Side-chain replacements in a minibinder against a 6-phosphofructo-2-kinase domain-containing protein

The target was a 6-phosphofructo-2-kinase domain-containing protein from Amniota.

Target sequence: MTNSPTLIVMIGLPARGKTYMSKKLTRYLNWIGVPTKVFNLGVYRREAVQSYKSYDFFRHDNKEAMKIRKQCALVALEDVKAYVTEDGGQIAVFDATNTTRERRDLILNFAKENAYKVFFVESVCDDPEVIAANILVGAECS

Starting binder sequence: MKVFELVVRLKYGNTTITFRIRVYVDDSVDEEEAVFIARAIVHVLKHFFRRSAGDVEIEVVVIYSDD

A model of the two together, with the target as the first chain:
């Protein structure tokens, strides 16, 4: 149990398993009485892309894509802050697979500014047999 | 920042598949808090893989990195 609001950042997990793990961790923590919510950057990105389609004729390079990704991360972090301060949240599970060093630094700076504790949870999976066996794919099928 | 590692071994018949989950913990987190979160992750992993693997073994290894 933490004595400060806590961020659990899910990184490096295979794409098909990460959302399942984030949701199940959140469900478990709520079940044992720790108010927890998941913040999935994929969801934020899909919503931003819908808005972006209204302006497609102005966007044509990787710089705009990087701006959208950064903006989505910032919006999600502000929603984390609102959850903690307004809804009595204790743990935020930040689903940010494929996090760059820049994004990790962004999250760390945010946590420092708000006195939040941080856990980074990373899958260290460089074995092709694990990938080929689709272990974390099975997570999504259930 | 402190580091825990969860070594997950899944047995599928004659095959054992091993992967690691590394947990980086902010220096302000005390050991009891870190153990609490580590146990939550272990619980979720065992619950999930018990449905498909014949046996699920998870070893918690404490690794300290002072940077």
């Amino acid at each position: 149990m933490t004595n400060s609001p806590t961020l659990i950042v899910m990184i490096g997990l295979p794409a098909r398993g990460k959302t399942y793990m984030s949701k199940k961790l959140t469900r478990y923590l709520n079940w044992i009485g720790v108010p927890t919510k998941v913040f999935n950057l994929g969801v934020y990105r899909r919503e931003a892309v819908q808005s972006y389609k209204s302006y497609d004729f102005f966007r044509h390079d990787n710089k705009e894509a990087m701006k959208i990704r950064k903006q989505c991360a910032l919006v999600a972090l502000e929603d984390v802050k609102a959850y903690v301060t307004e809804d009595g949240g204790q743990i935020a599970v930040f689903d940010a697979t494929n996090t760059t060093r820049e994004r990790r630094d962004l999250i760390l700076n945010f946590a420092k500014e708000n006195a939040y504790k941080v856990f980074f949870v990373e899958s260290v999976c460089d074995d092709p047999e694990v990938i080929a066996a689709n272990i974390l794919v099975g997570a999504e099928c259930s | 920042m402190k580091v825990f590692e969860l070594v997950v071994r899944l047995k599928y018949g004659n095959t054992t598949i091993t992967f690691r989950i590394r947990v980086y913990v902010d220096d302000s987190v005390d050991e009891e808090e870190a153990v609490f979160i580590a146990r939550a992750i272990v619980h979720v992993l065992k619950h999930f893989f018990r449905r498909s693997a014949g046996d699920v073994e998870i070893e918690v290894v404490v690794i300290y990195s002072d940077d």

All structures and changes in binding described here were computational predictions, not measurements.

The first design carried I37W in the binder's helix, where Ile37 had rested against the target's Ile8 and Phe119. The replacement was predicted to be damaging. Tryptophan additionally reached target Leu29 and Ile91, but binder Ile41 lost target Val121, suggesting that the bulky ring disturbed neighbouring packing.

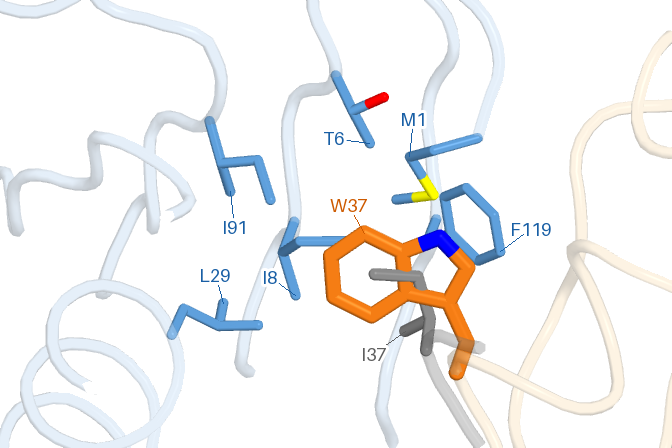
I37W near target Ile8, Leu29, Ile91 and Phe119, with the old side chain gray, the new one orange and target residues blue. Here and below, any dashes link polar atoms that lie close in one sampled model; the description keeps to bonds found in a majority of the models.

Again from the starting sequence, I37Y was combined with L10A and S28N, whose original residues had only grazed target Ile135 and Lys117, respectively. The model predicted severe damage. Tyr37 added target Thr6 and Ile91, Ala10 had no stable partner, and Asn28 remained marginal. A large ring and its hydroxyl may have suited the nonpolar patch poorly, although no replacement was isolated.

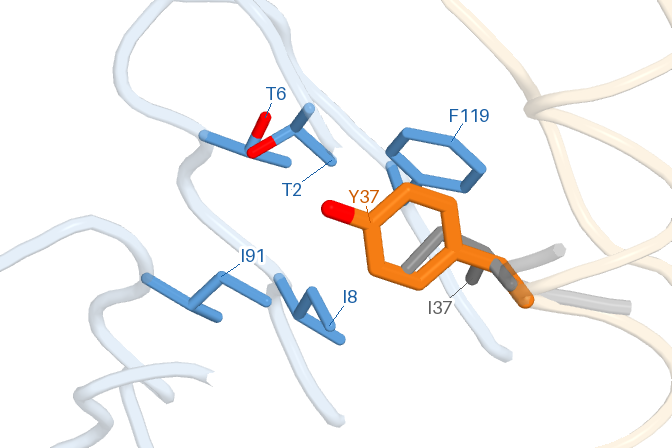
I37Y beside target Thr6, Ile8, Ile91 and Phe119.

I41L and F49Y altered helix residues that had touched target Val121 and Leu136, respectively. Predicted to be advantageous, this pair became the best design so far. Leu41 kept Val121 and gained target Leu25, while Tyr49 only brushed Leu136 and Val137. Leucine's different branching may have fitted the hydrophobic surface better, but the two contributions could not be separated.

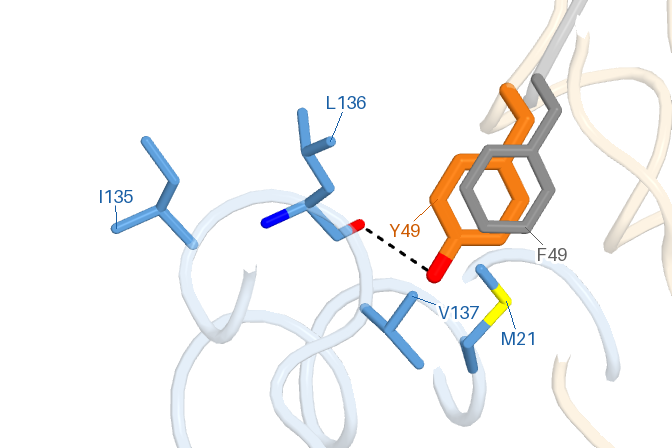
F49Y with target Met21, Ile135, Leu136 and Val137.

On that background, F19R replaced a phenylalanine of the binder's second strand that had lain against target Val137. The prediction was that it would be tolerated, without gain, and it was not retained. Arginine found no lasting partner, so the ring's contact was probably dispensable.

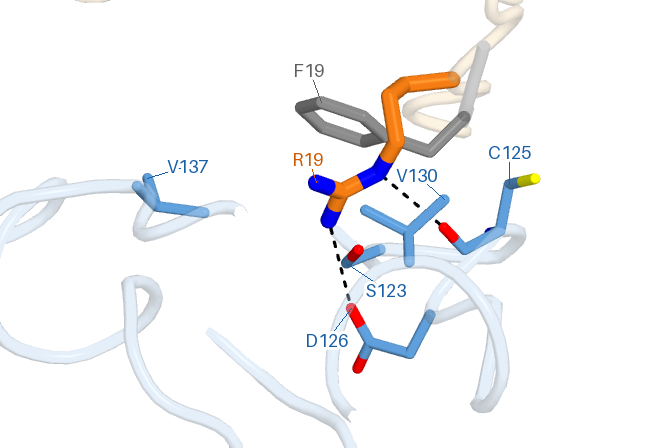
F19R near target Cys125, Val130 and Val137.

V60I changed a third-strand valine with no persistent target contact. It was predicted to be tolerated and left the best design so far unchanged. Isoleucine likewise stayed clear of the target, consistent with a conservative change outside the interface.

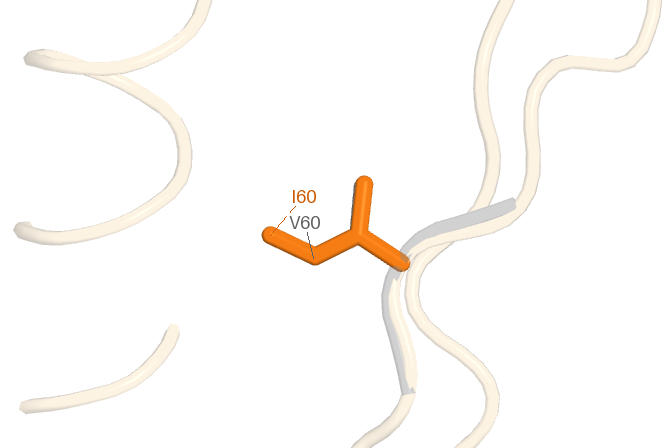
V60I, with no target residue close enough to be drawn.

In the helix, L45E replaced a leucine that had leaned on target Met21. This was predicted to be damaging. Glutamate kept that contact and formed a salt bridge with target Arg16, which apparently did not repay the cost of placing a charge against a nonpolar side chain.

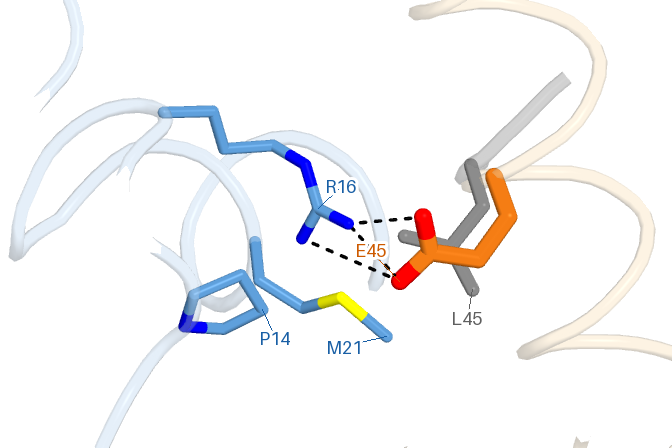
L45E with target Pro14, Arg16 and Met21.

The next design combined S28N, A34S and F48I. Ser28 and Ala34 had skimmed target Lys117 and Phe119, respectively, and Phe48 had touched target Tyr20 and Met21. Together the replacements were predicted to be advantageous, giving a new best design so far. Asn28 settled against Lys117, Ser34 remained peripheral, and Ile48 added target Lys24, while binder Val44 gained target Tyr28. A smaller residue at 48 may have let the helix seat better, though the benefit belonged to the set.

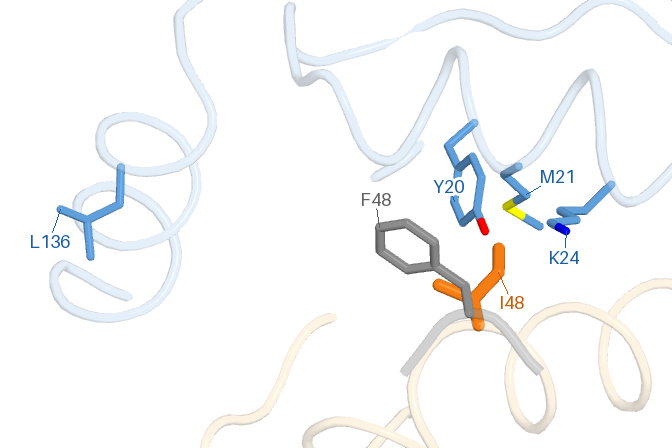
F48I among target Tyr20, Met21, Lys24 and Leu136.

N28Y and V29Y were then made in the binder loop, where both residues had touched target Lys117 and Val29 had also met Phe119. Damage was the predicted result. The tyrosine at 28 stayed on Lys117, but that at 29 lost both partners, perhaps because it could not fit where valine had.

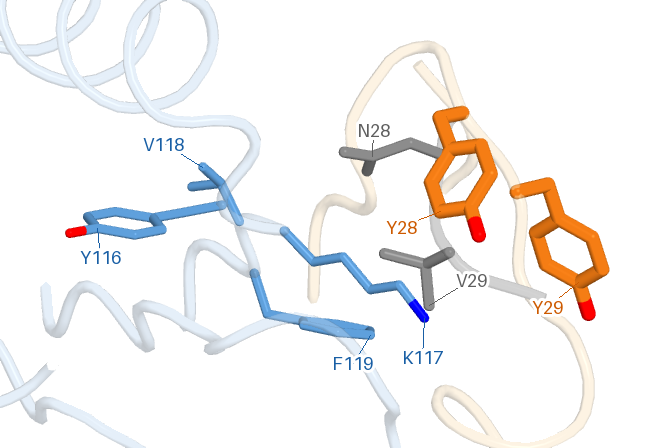
N28Y and V29Y near target Lys117 and Phe119.

I17M, D26F and R51G came together. Ile17 had touched target Val130, Asp26 had contacted target Val118 and shared a backbone hydrogen bond with it, and Arg51 had no stable partner. The set was predicted to be tolerated and was not adopted. Met17 kept Val130, Gly51 made no steady contact, and Phe26 preserved the Val118 interactions while reaching target Leu108 and Phe120. That extra hydrophobic contact may have been worth little or been offset by the other replacements.

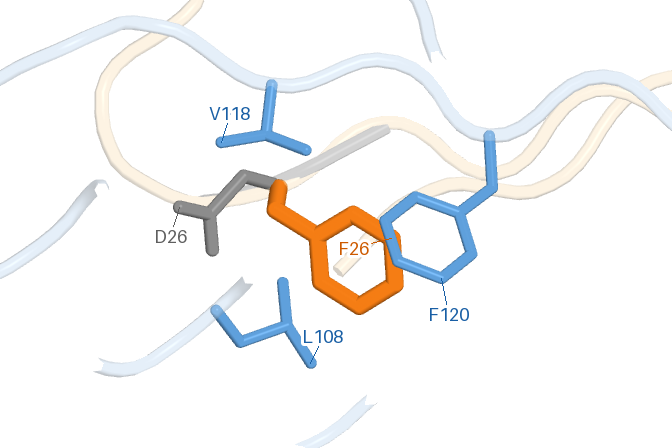
D26F with target Leu108, Val118 and Phe120.

Another design contained T18S, S34F and I37F. Thr18 had lightly contacted target Asp127 and Val130, Ser34 had grazed target Phe119, and Ile37 had rested on it. The combination was predicted to be damaging. Ser18 only brushed Val130 and Phe34 had no steady partner, whereas Phe37 added target Ile8 and Val121. Every aromatic tried at 37 had thus accompanied a loss, suggesting limited room there.

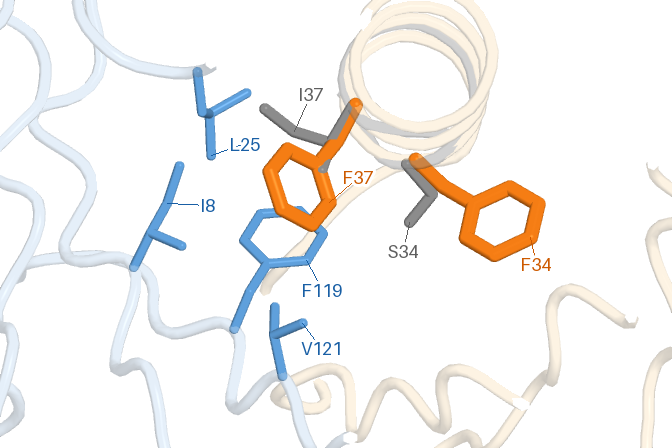
I37F and S34F near target Ile8, Leu25, Phe119 and Val121.

R22Y, D26L and L41Y replaced residues that had bonded to the backbones of target Glu122 and Val118 and touched target Leu25, respectively. The model judged them damaging. The backbone bonds survived, Tyr22 added target Val124, and Tyr41 spread onto target Met10, Met21 and Val121. Contacts from binder Arg20 and Tyr24 were lost, so crowding at 41 may have shifted the strand, although its effect was not isolated.

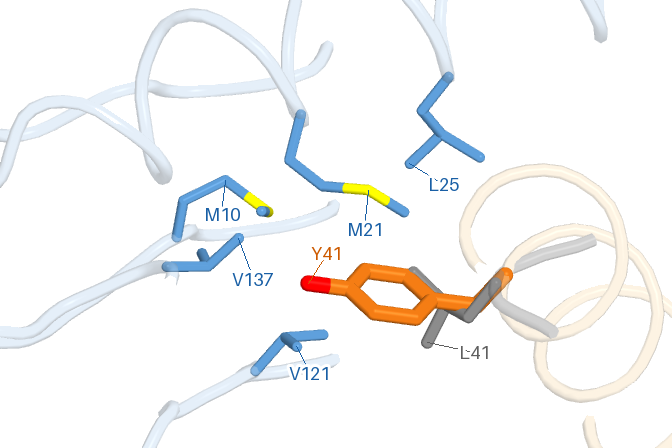
L41Y among target Met10, Met21, Leu25 and Val121.

V23S, A40K and L41A changed residues that had rested on target Val121, Tyr28 and Leu25, respectively. This design was predicted to be severely damaging. No reliable bound arrangement emerged, so its contacts could not be read. Removing hydrophobic bulk while adding a long, charged side chain plausibly undermined the interface core.

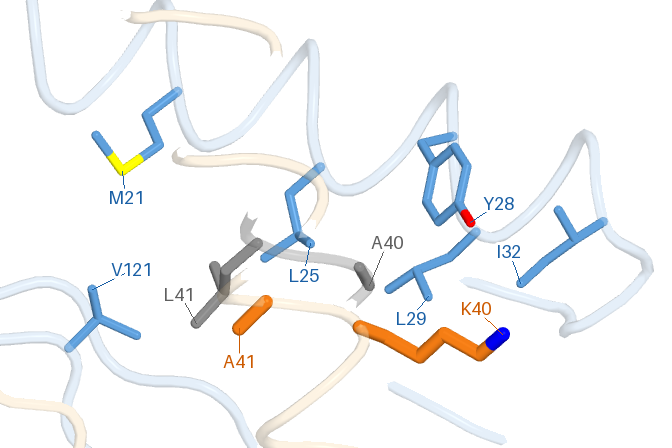
A40K and L41A near target Leu25, Tyr28 and Val121.

D26T alone replaced the loop aspartate paired with target Val118. It was predicted to be advantageous and became the best design so far. Threonine kept the existing interactions and added a hydrogen bond to the Val118 backbone. Its hydroxyl can donate such a bond, unlike a charged aspartate or the phenylalanine and leucine tried earlier, and probably secured the end of the strand pairing.

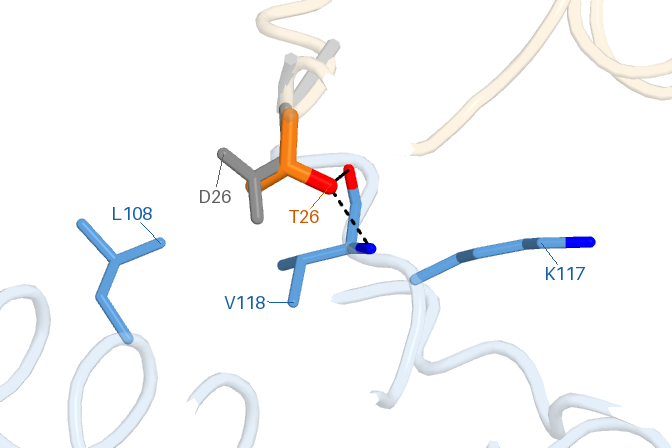
D26T with target Leu108, Lys117 and Val118.

T15R and Y24A were next made in the second strand. Thr15 had lacked a steady partner, whereas Tyr24 had lain on target Phe120 and bonded to its backbone. Predicted to be tolerated, the pair was not carried forward. Arg15 formed a salt bridge with target Glu129, and Ala24 retained only the backbone bond. Either the ring mattered little or the salt bridge compensated for it.

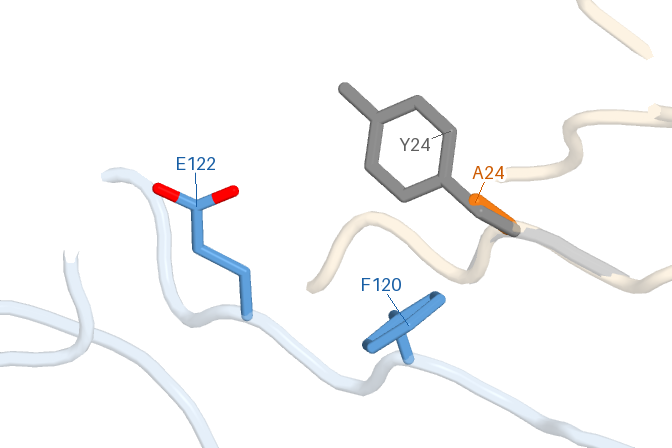
Y24A beside target Phe120 and Glu122.

Y24W was combined with V29A and A40E, at positions that had touched target Phe120, Lys117 with Phe119, and Tyr28, respectively. The predicted effect was damaging. Trp24 added target Glu122, Ala29 kept its partners, and Glu40 hydrogen-bonded to Tyr28 and reached target Leu29. The contacts did not explain the loss, though a partly buried charge at 40 or thinner packing at 29 could have contributed.

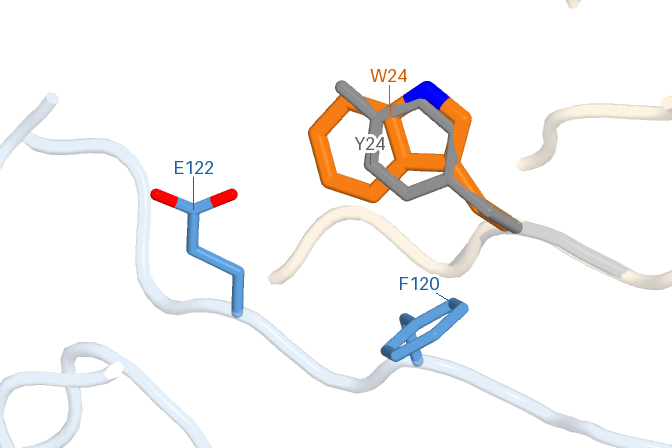
Y24W beside target Phe120 and Glu122.

A40S, G54I and D67N altered the alanine against target Tyr28 and two residues without stable target contacts. They were predicted to be tolerated and were not kept. Ser40 still touched Tyr28, while Ile54 and Asn67 stayed out of the interface. Serine's small size probably let it stand in for alanine.

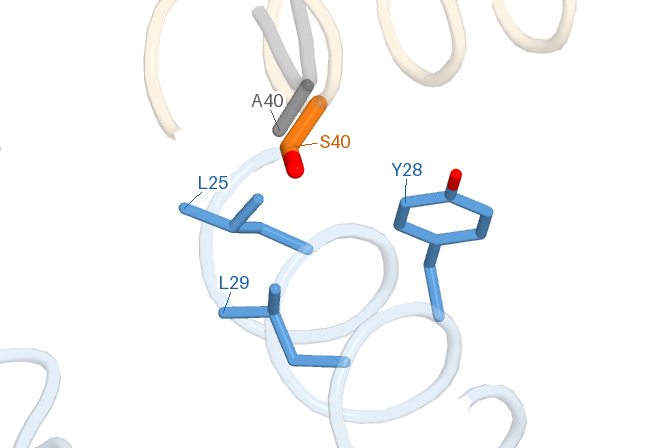
A40S with target Leu25, Tyr28 and Leu29.

The best design overall carried D26T, S28N, A34S, I41L, F48I and F49Y. It had a confidently modelled interface and was predicted to bind far better than the starting design.

Final binder sequence: MKVFELVVRLKYGNTTITFRIRVYVTDNVDEEESVFIARALVHVLKHIYRRSAGDVEIEVVVIYSDD

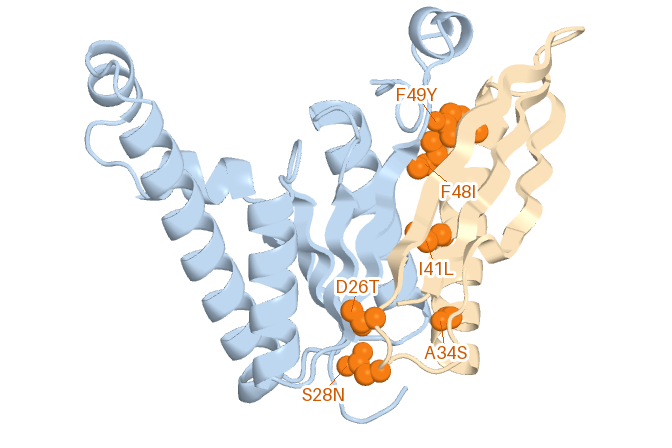
The final complex, with the target pale blue, the binder pale orange and side chains differing from the start as orange spheres.

The predictions favored a binder that paired its backbone at positions 20, 22, 24 and 26 with the target strand from Val124 to Val118, with threonine at 26 supplying an additional hydrogen bond. Beside this pairing, the best design kept valines at 23 and 29 against target Phe119, with Asn28 and Glu33 at target Lys117.

Along the binder helix, the predictions favored medium-sized aliphatic residues: Ile37 on target Ile8 and Phe119, Leu41 on Leu25, Leu45 on Met21, and Ile48 on Tyr20 and Met21. Position 40 suited a small residue facing target Tyr28. The choices to avoid were aromatics at 37, charge at 45 and, on the weaker evidence of combined replacements, charge at 40 and much larger or smaller residues at 29 and 41. Additional contacts alone did not reliably improve predicted binding.